Student: The target is a two-component system response regulator from an Elusimicrobiota bacterium.

Target sequence: MPVEVLIVEDDPEQARLIQGALGAIGWRCHVAATAADARDQAVGLHPPLVITDIQLPDGNGFDLCRELKGNPALQGIRVIMVTGTYQKDEDRLRAQALGADAYLLKPFHIAELIQIARRLVGA

Starting nanobody: QVQLVESGGGLVQAGGSLRLSCVVSGSVTSNSSLGWYRQAPGKQRELVAAISSSGGLEYVDSVKGRFTISKDNAKKTVYLQMNSLKPEDTADYFCNLEERVGGFIFVWGQGTQVTVSS

Folding the sequences together gives this model.
């Protein structure tokens, strides 16, 4: 069974890059361009892994992470937060306190993302 | 895979002491920090104490002088010695590992409840 991943990213080039990399290791990716779409898809898919940018057009990834982690129907969901803007230690600690499983600064090597993702889903 | 298992929580009277333990299993890089967080009902999780990968210690102000974080590398165990406990210390206490691998991976234990009665 392929690992299902929800990629929350409003930049289609970033989304395709991540999707291509995870697809190359046999994982199935779904893309949401907004926080609202991400919430809907997470409930429908129950993906083991969500990779979300913090800056989203209709909100932010911190709020999304809190909502996903606070939803009892989504127990076990793993969240990687990706950021280009939120690079202070206090932002990282905030992500951790909200239940994020990983925090990744842009620019990042795609191999780094894959390594983290594999660690989180046990694959 | 890295797992953290907390123990040592319980019910204690104000002014009392507890020692929390967190056993770390699996492979952990030298670039890791270990810590304790707590979360009271309806509150956000907050840092209590941490040991950086270089051995530096950090405490939230409200516990300085009362709590001591330490580790035993041979036993792969992190401790939180909690003295002079106050009812405001009542919370679920979580062991945490932050591993730097370019980005950061966060590992959490299941938590252990500490209840301080007045």
């Amino acid at each position: 069974m392929p690992v299902e991943v929800l990629i929350v990213e409003d930049d289609p080039e970033q989304a395709r890059l991540i999707q291509g990399a995870l697809g190359a290791i046999g994982w199935r990716c779904h893309v949401a361009a907004t926080a609202a779409d991400a919430r809907d898809q997470a409930v429908g898919l129950h993906p083991p892994l969500v990779i979300t940018d913090i800056q989203l057009p209709d909100g932010n990834g911190f709020d999304l992470c809190r909502e996903l982690k606070g939803n009892p129907a989504l127990q076990g969901i793993r969240v990687i937060m990706v950021t280009g803007t939120y690079q202070k230690d206090e932002d990282r600690l905030r992500a951790q306190a909200l239940g994020a499983d990983a925090y990744l600064l842009k620019p990042f090597h795609i191999a780094e993302l894959i390594q983290i993702a594999r660690r989180l889903v046990g694959a | 895979q890295v797992q953290l298992v907390e123990s040592g929580g319980g019910l204690v009277q104000a002014g009392g002491s507890l020692r929390l333990s967190c056993v770390v299993s699996g492979s952990v890089t030298s670039n890791s920090s270990l810590g304790w967080y707590r979360q009271a009902p309806g509150k956000q999780r907050e840092l209590v104490a941490a040991i950086s990968s270089s051995g530096g210690l950090e405490y939230v102000d409200s516990v300085k002088g009362r709590f001591t974080i330490s580790k035993d590398n041979a036993k792969k165990t992190v401790y939180l010695q909690m003295n002079s406990l106050k009812p405001e210390d009542t919370a679920d206490y979580f062991c945490n590992l932050e591993e730097r691998v370019g980005g950061f991976i966060f590992v959490w234990g299941q938590g252990t409840q500490v209840t301080v009665s007045s």

All structures and binding outcomes here are computed predictions, not assay measurements.

Briefly, what does S30G do to binding? The binder's Ser30, in CDR1, has no steady contact with the target.

Tutor: It has essentially no predicted effect, so the starting design remains the incumbent. Gly30 makes no lasting contact either, which may explain why.

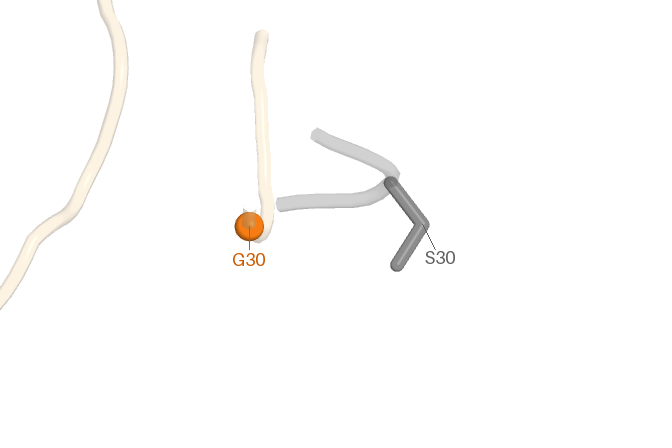
S30G, with the old binder overlaid on the new pose (old side chain gray, new orange); target residues, elsewhere blue, are too distant to appear. Dashes in these pictures mark polar contacts in a single prediction; the text follows the consensus of the predictions, so the two can differ.

Student: Is the binder predicted to bind better with T29A, N96T and F104S? Thr29 in CDR1 has no steady partner. In CDR3, Asn96 hydrogen-bonds to target Gln96, while Phe104 rests against target Arg92 and pairs backbone to backbone with target Tyr103.

Tutor: Yes, it is predicted to bind better, and becomes the incumbent. Ala29 stays uninvolved, and Thr96 and Ser104 keep their predecessors' contacts. Binder Phe106 gains target Ala95, binder Arg100 approaches the like-charged Arg92, and framework Tyr37 loses its hydrogen bond to Gln96. Position 104 may need its backbone more than a ring, but no single replacement can take the credit.

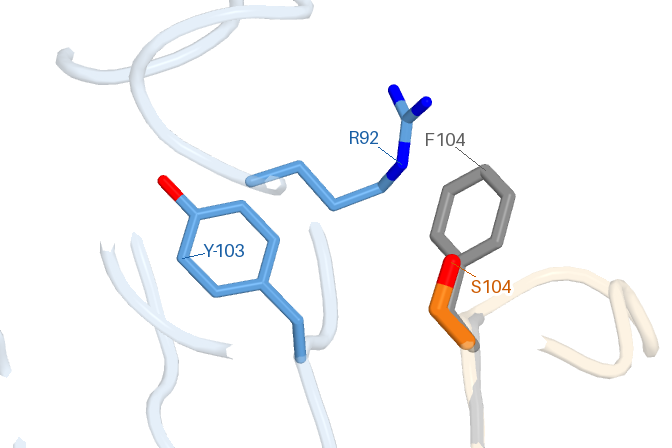
F104S with target Arg92 and Tyr103.

Student: Is the interaction likely to be reinforced by G103P? Gly103 in CDR3 hydrogen-bonds through its backbone to target Glu112.

Tutor: No, it is predicted to be left as is, and the incumbent stays. Pro103 nestles against target Leu104, Glu112 and Ile116, but the hydrogen bond goes, since proline has no backbone NH, and binder Ile105 loses Ile116. Gains and losses plausibly cancel.

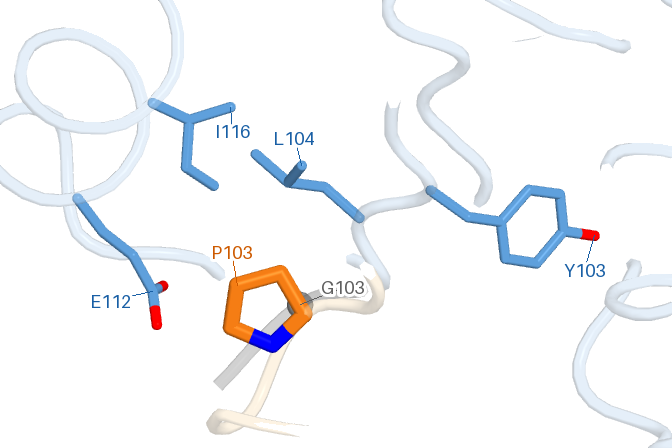
G103P with target Tyr103, Leu104, Glu112 and Ile116.

Student: Is F106Y likely to be harmful? Phe106 in CDR3 lies between the target's helical Arg92, Ala95 and Gln96 and its loop-to-strand stretch from Ala100 to Tyr103, pairing backbones with Asp101.

Tutor: Yes, it is predicted to harm binding, so phenylalanine stays. Tyr106 keeps the backbone pairing and hydrogen-bonds to Arg92's backbone, but stops packing against Arg92 and Ala95. Binder Tyr37 and Arg100 gain packing against Gln96 and Arg92, respectively. The site probably accommodates a plain ring better than one bearing a polar hydroxyl.

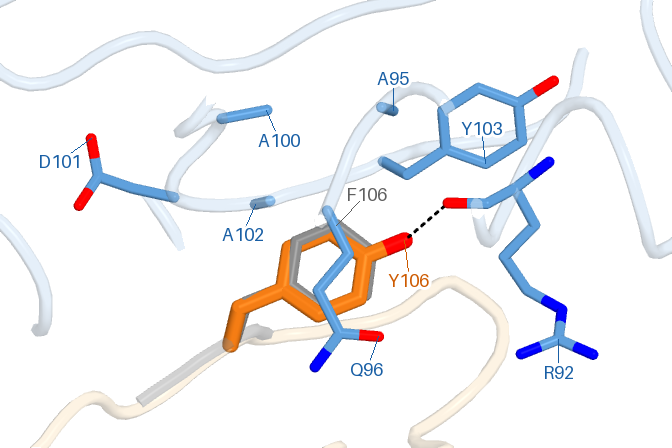
F106Y with target Arg92, Ala95, Gln96 and Ala100 through Tyr103.

Student: Is the CDR3 variant with E98T, E99D and V101R an improvement? Glu98 packs and forms a salt bridge with target Arg92, Glu99 bridges to target Arg119, and Val101 grazes target Glu112 and Ile116.

Tutor: No, it is a large predicted regression and is dropped. No reliable binding arrangement emerges, so new contacts are unknown. Removing one acid, shortening another and adding a positive charge plausibly spoils the match to the target's arginines.

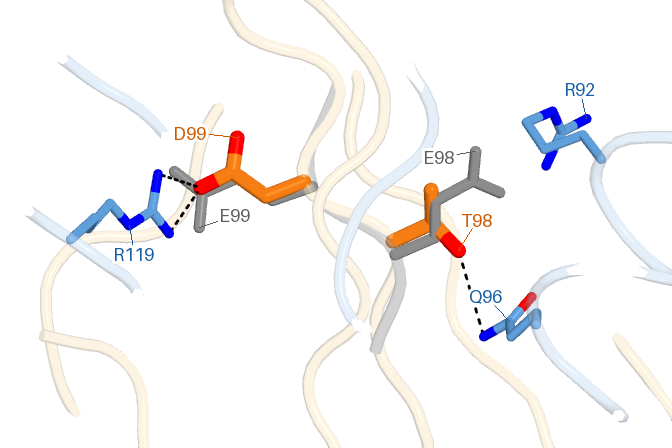
E98T and E99D with target Arg92, Gln96 and Arg119.

Student: What do G103V and S104V do to binding? The binder's Gly103 bonds to target Glu112, while Ser104 touches target Arg92 and pairs with Tyr103.

Tutor: They severely impair predicted binding, and the incumbent stands. The variant cannot be placed on the target with confidence. Adjacent branched side chains might crowd the loop or distort its backbone pairing, though either replacement could be responsible.

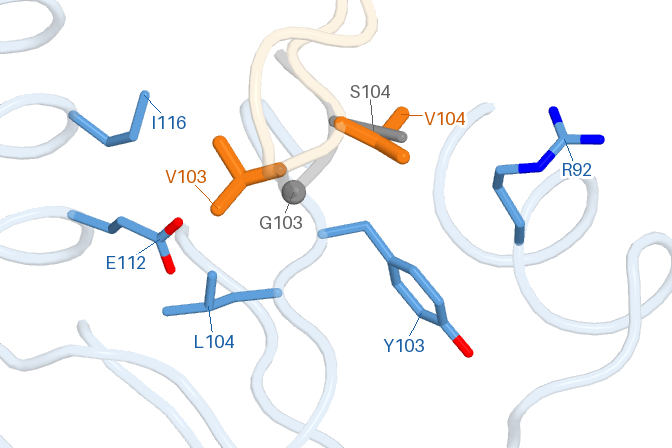
G103V and S104V with target Arg92, Tyr103, Leu104, Glu112 and Ile116.

Student: Is the binder expected to do better with V101T and I105L? In CDR3, Val101 brushes target Glu112 and Ile116, and Ile105 leans on the target's helical Ile116 and Arg119.

Tutor: No, modelled binding is worse, so neither is kept. Thr101 only skims Glu112. Leu105 keeps Arg119 but trades Ile116 for target Leu120, while binder Arg100 settles against Arg92. Both positions lose Ile116, suggesting that covering this hydrophobic residue matters.

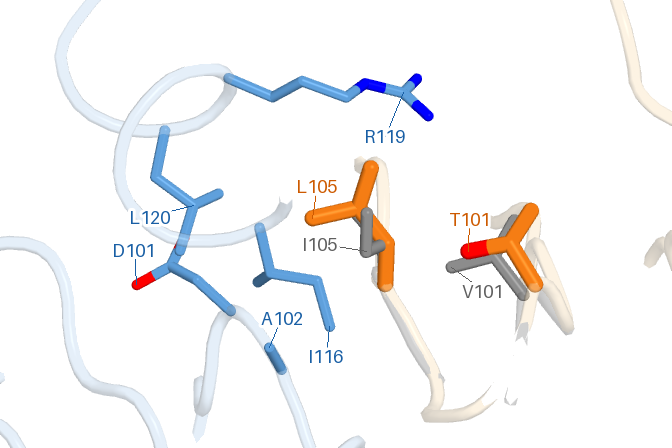
V101T and I105L with target Asp101, Ala102, Ile116, Arg119 and Leu120.

Student: Is S32N likely to reinforce the interaction? Ser32 in CDR1 has no stable target contact.

Tutor: Yes, it is predicted to, and this variant becomes the incumbent. Asn32 has no stable contact either. Binder Tyr37 now packs against target Gln96, while binder Thr96 loses its hydrogen bond there. These shifts do not clearly explain the gain.

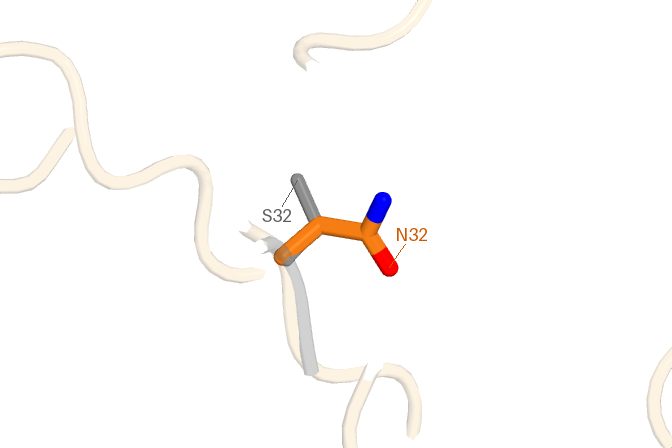
S32N, with no target residue near enough to draw.

Student: Are F106Y and V107E likely to be harmful? Binder Phe106 occupies its site between target Gln96 and Tyr103, and its CDR3 neighbour Val107 just reaches target Arg119.

Tutor: Yes, they are predicted to be very harmful and are discarded. No dependable complex emerges. Tyrosine was already unfavourable alone, and glutamate may add a cost despite the nearby arginine.

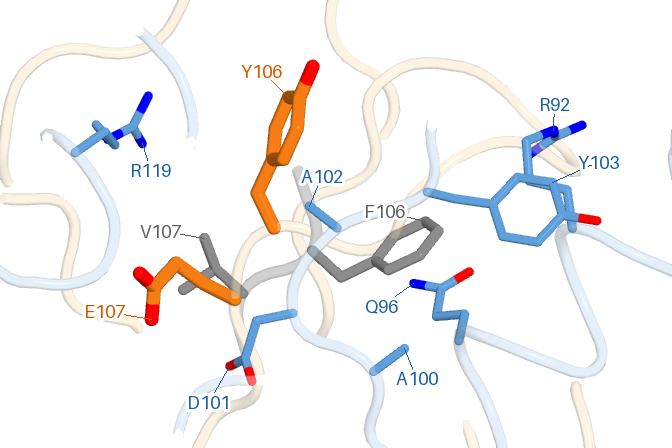
F106Y and V107E overlaid on the earlier design's pose, with target Arg92, Gln96, Ala100 through Tyr103, and Arg119.

Student: Does S30G represent an improvement on this incumbent? Binder Ser30 still has no steady partner.

Tutor: No, computed binding is about the same, so serine stays. Gly30 also lacks a partner, and binder Tyr37 loses its packing against target Gln96 at no evident cost.

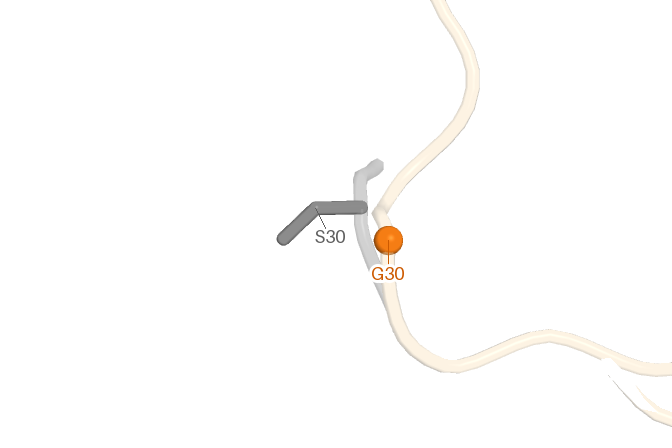
S30G, with no target residue within drawing range.

Student: What about S33T with G103P? Ser33 in CDR1 makes no steady contact, and binder Gly103 has its backbone bond to target Glu112.

Tutor: Together they improve predicted binding, giving a new incumbent. Thr33 has no lasting contact. Pro103 exchanges the hydrogen bond for packing against target Leu104 and Ile116, a nonpolar patch suited to its ring. Binder Ser104 gains packing against Arg92, while Ile105 releases Ile116. Proline alone was neutral earlier, so the benefit may come from Thr33 or from the combination, which now includes Asn32.

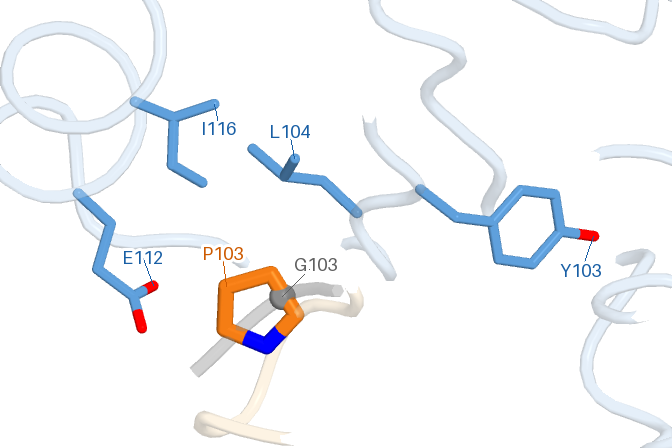
G103P beside target Tyr103, Leu104, Glu112 and Ile116.

Student: Is the binder predicted to bind better with E99W? Its Glu99 forms the salt bridge to target Arg119.

Tutor: No, predicted binding is far worse, and glutamate stays. Trp99 lies against Arg119, and binder Thr96 regains its hydrogen bond to Gln96, but the salt bridge is gone. Packing apparently cannot substitute for charge pairing here.

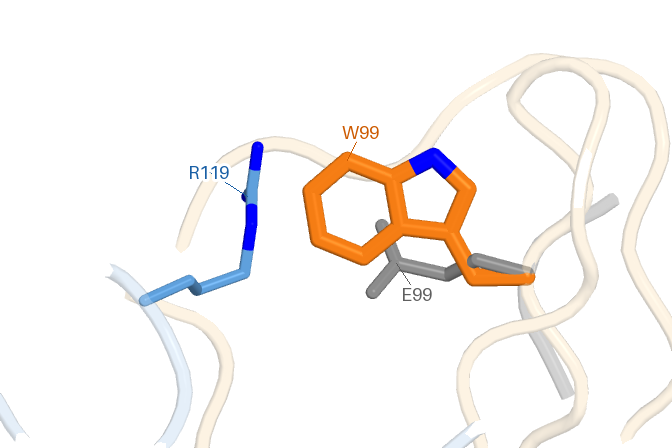
E99W with target Arg119.

Student: Are S104Y and I105F likely to reinforce the interaction? Binder Ser104 contacts target Arg92 and Tyr103's backbone, and Ile105 rests on target Arg119.

Tutor: No, they are predicted to undermine it badly, so the incumbent holds. Tyr104 keeps those contacts and adds packing against Tyr103. Phe105 spreads across target Ala102, Ile116, Arg119 and Leu120, but binder Phe106 loses its packing against Asp101. The added bulk may unseat that ring, so touching more residues need not mean fitting better.

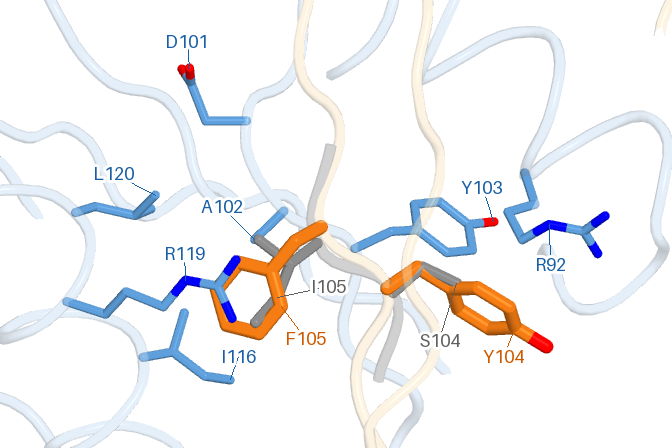
S104Y and I105F with target Arg92, Asp101 through Tyr103, Ile116, Arg119 and Leu120.

Student: Is F106L likely to hurt? Binder Phe106 touches target Ala95, Gln96 and Ala100 through Tyr103, and bonds to Asp101's backbone.

Tutor: Yes, the expected harm is large, and phenylalanine is retained. No convincing placement on the target is found. With tyrosine also faring worse, this site seems to need a side chain that is both flat and nonpolar.

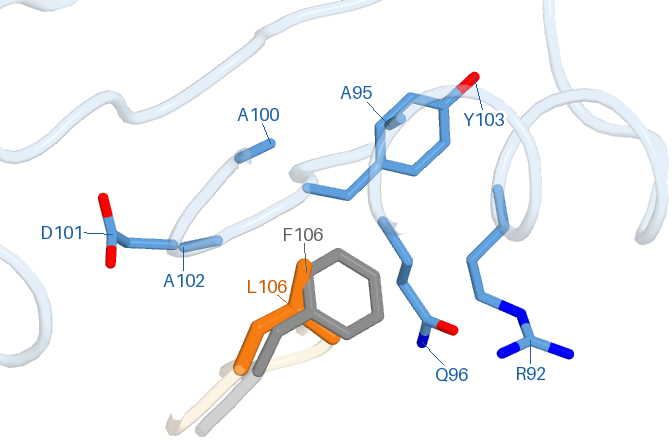
F106L with target Arg92, Ala95, Gln96 and Ala100 through Tyr103.

Student: Is restoring starting residues through T33S, T96N and S104F an improvement? Binder Thr33 has no steady partner, Thr96 grazes target Gln96, and Ser104 contacts target Arg92 and Tyr103.

Tutor: No, it is a large computed regression, and the incumbent remains. Ser33 stays uninvolved, Asn96 packs and hydrogen-bonds with Gln96, and Phe104 keeps serine's contacts while adding packing against Tyr103. Binder Phe106, however, loses Ala95. A ring at 104 may again disturb it, though the replacements' effects cannot be separated.

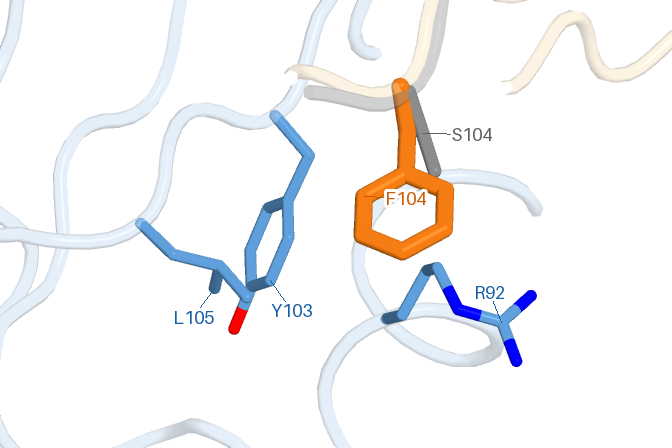
S104F with target Arg92, Tyr103 and Leu105.

Student: Which design is best overall?

Tutor: The incumbent carrying T29A, S32N, S33T, N96T, G103P and F104S. It is predicted to bind far better than the start, with a confidently modelled interface.

Its sequence: QVQLVESGGGLVQAGGSLRLSCVVSGSVASNNTLGWYRQAPGKQRELVAAISSSGGLEYVDSVKGRFTISKDNAKKTVYLQMNSLKPEDTADYFCTLEERVGPSIFVWGQGTQVTVSS

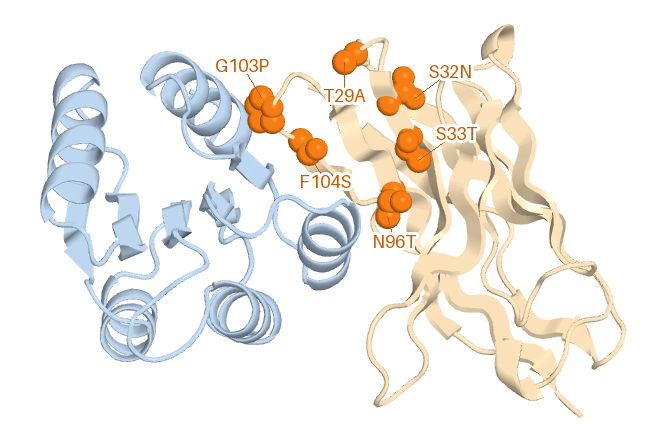
The final complex, with the target pale blue, the binder pale orange and side chains differing from the start as orange spheres.

Student: What does this target want from a binder?

Tutor: The predictions favour a CDR3 whose backbone at 104 and 106 pairs with target Tyr103 and Asp101, with Phe106 lodged between helix and strand. They favour glutamates at binder positions 98 and 99, facing target Arg92 and Arg119, although only 99 is changed alone. Framework Tyr37 and Trp108 add packing around target Gln96.

Less certainly, because the evidence comes from combinations, they favour a small serine at 104, isoleucine at 105 against Arg119, and proline at 103 over target Leu104 and Ile116. Asn32 in CDR1 is predicted to help without steady contact.

They argue against tyrosine or leucine at 106, giving up the salt bridges, paired valines at 103 and 104, and crowding 104 and 105 with aromatic rings.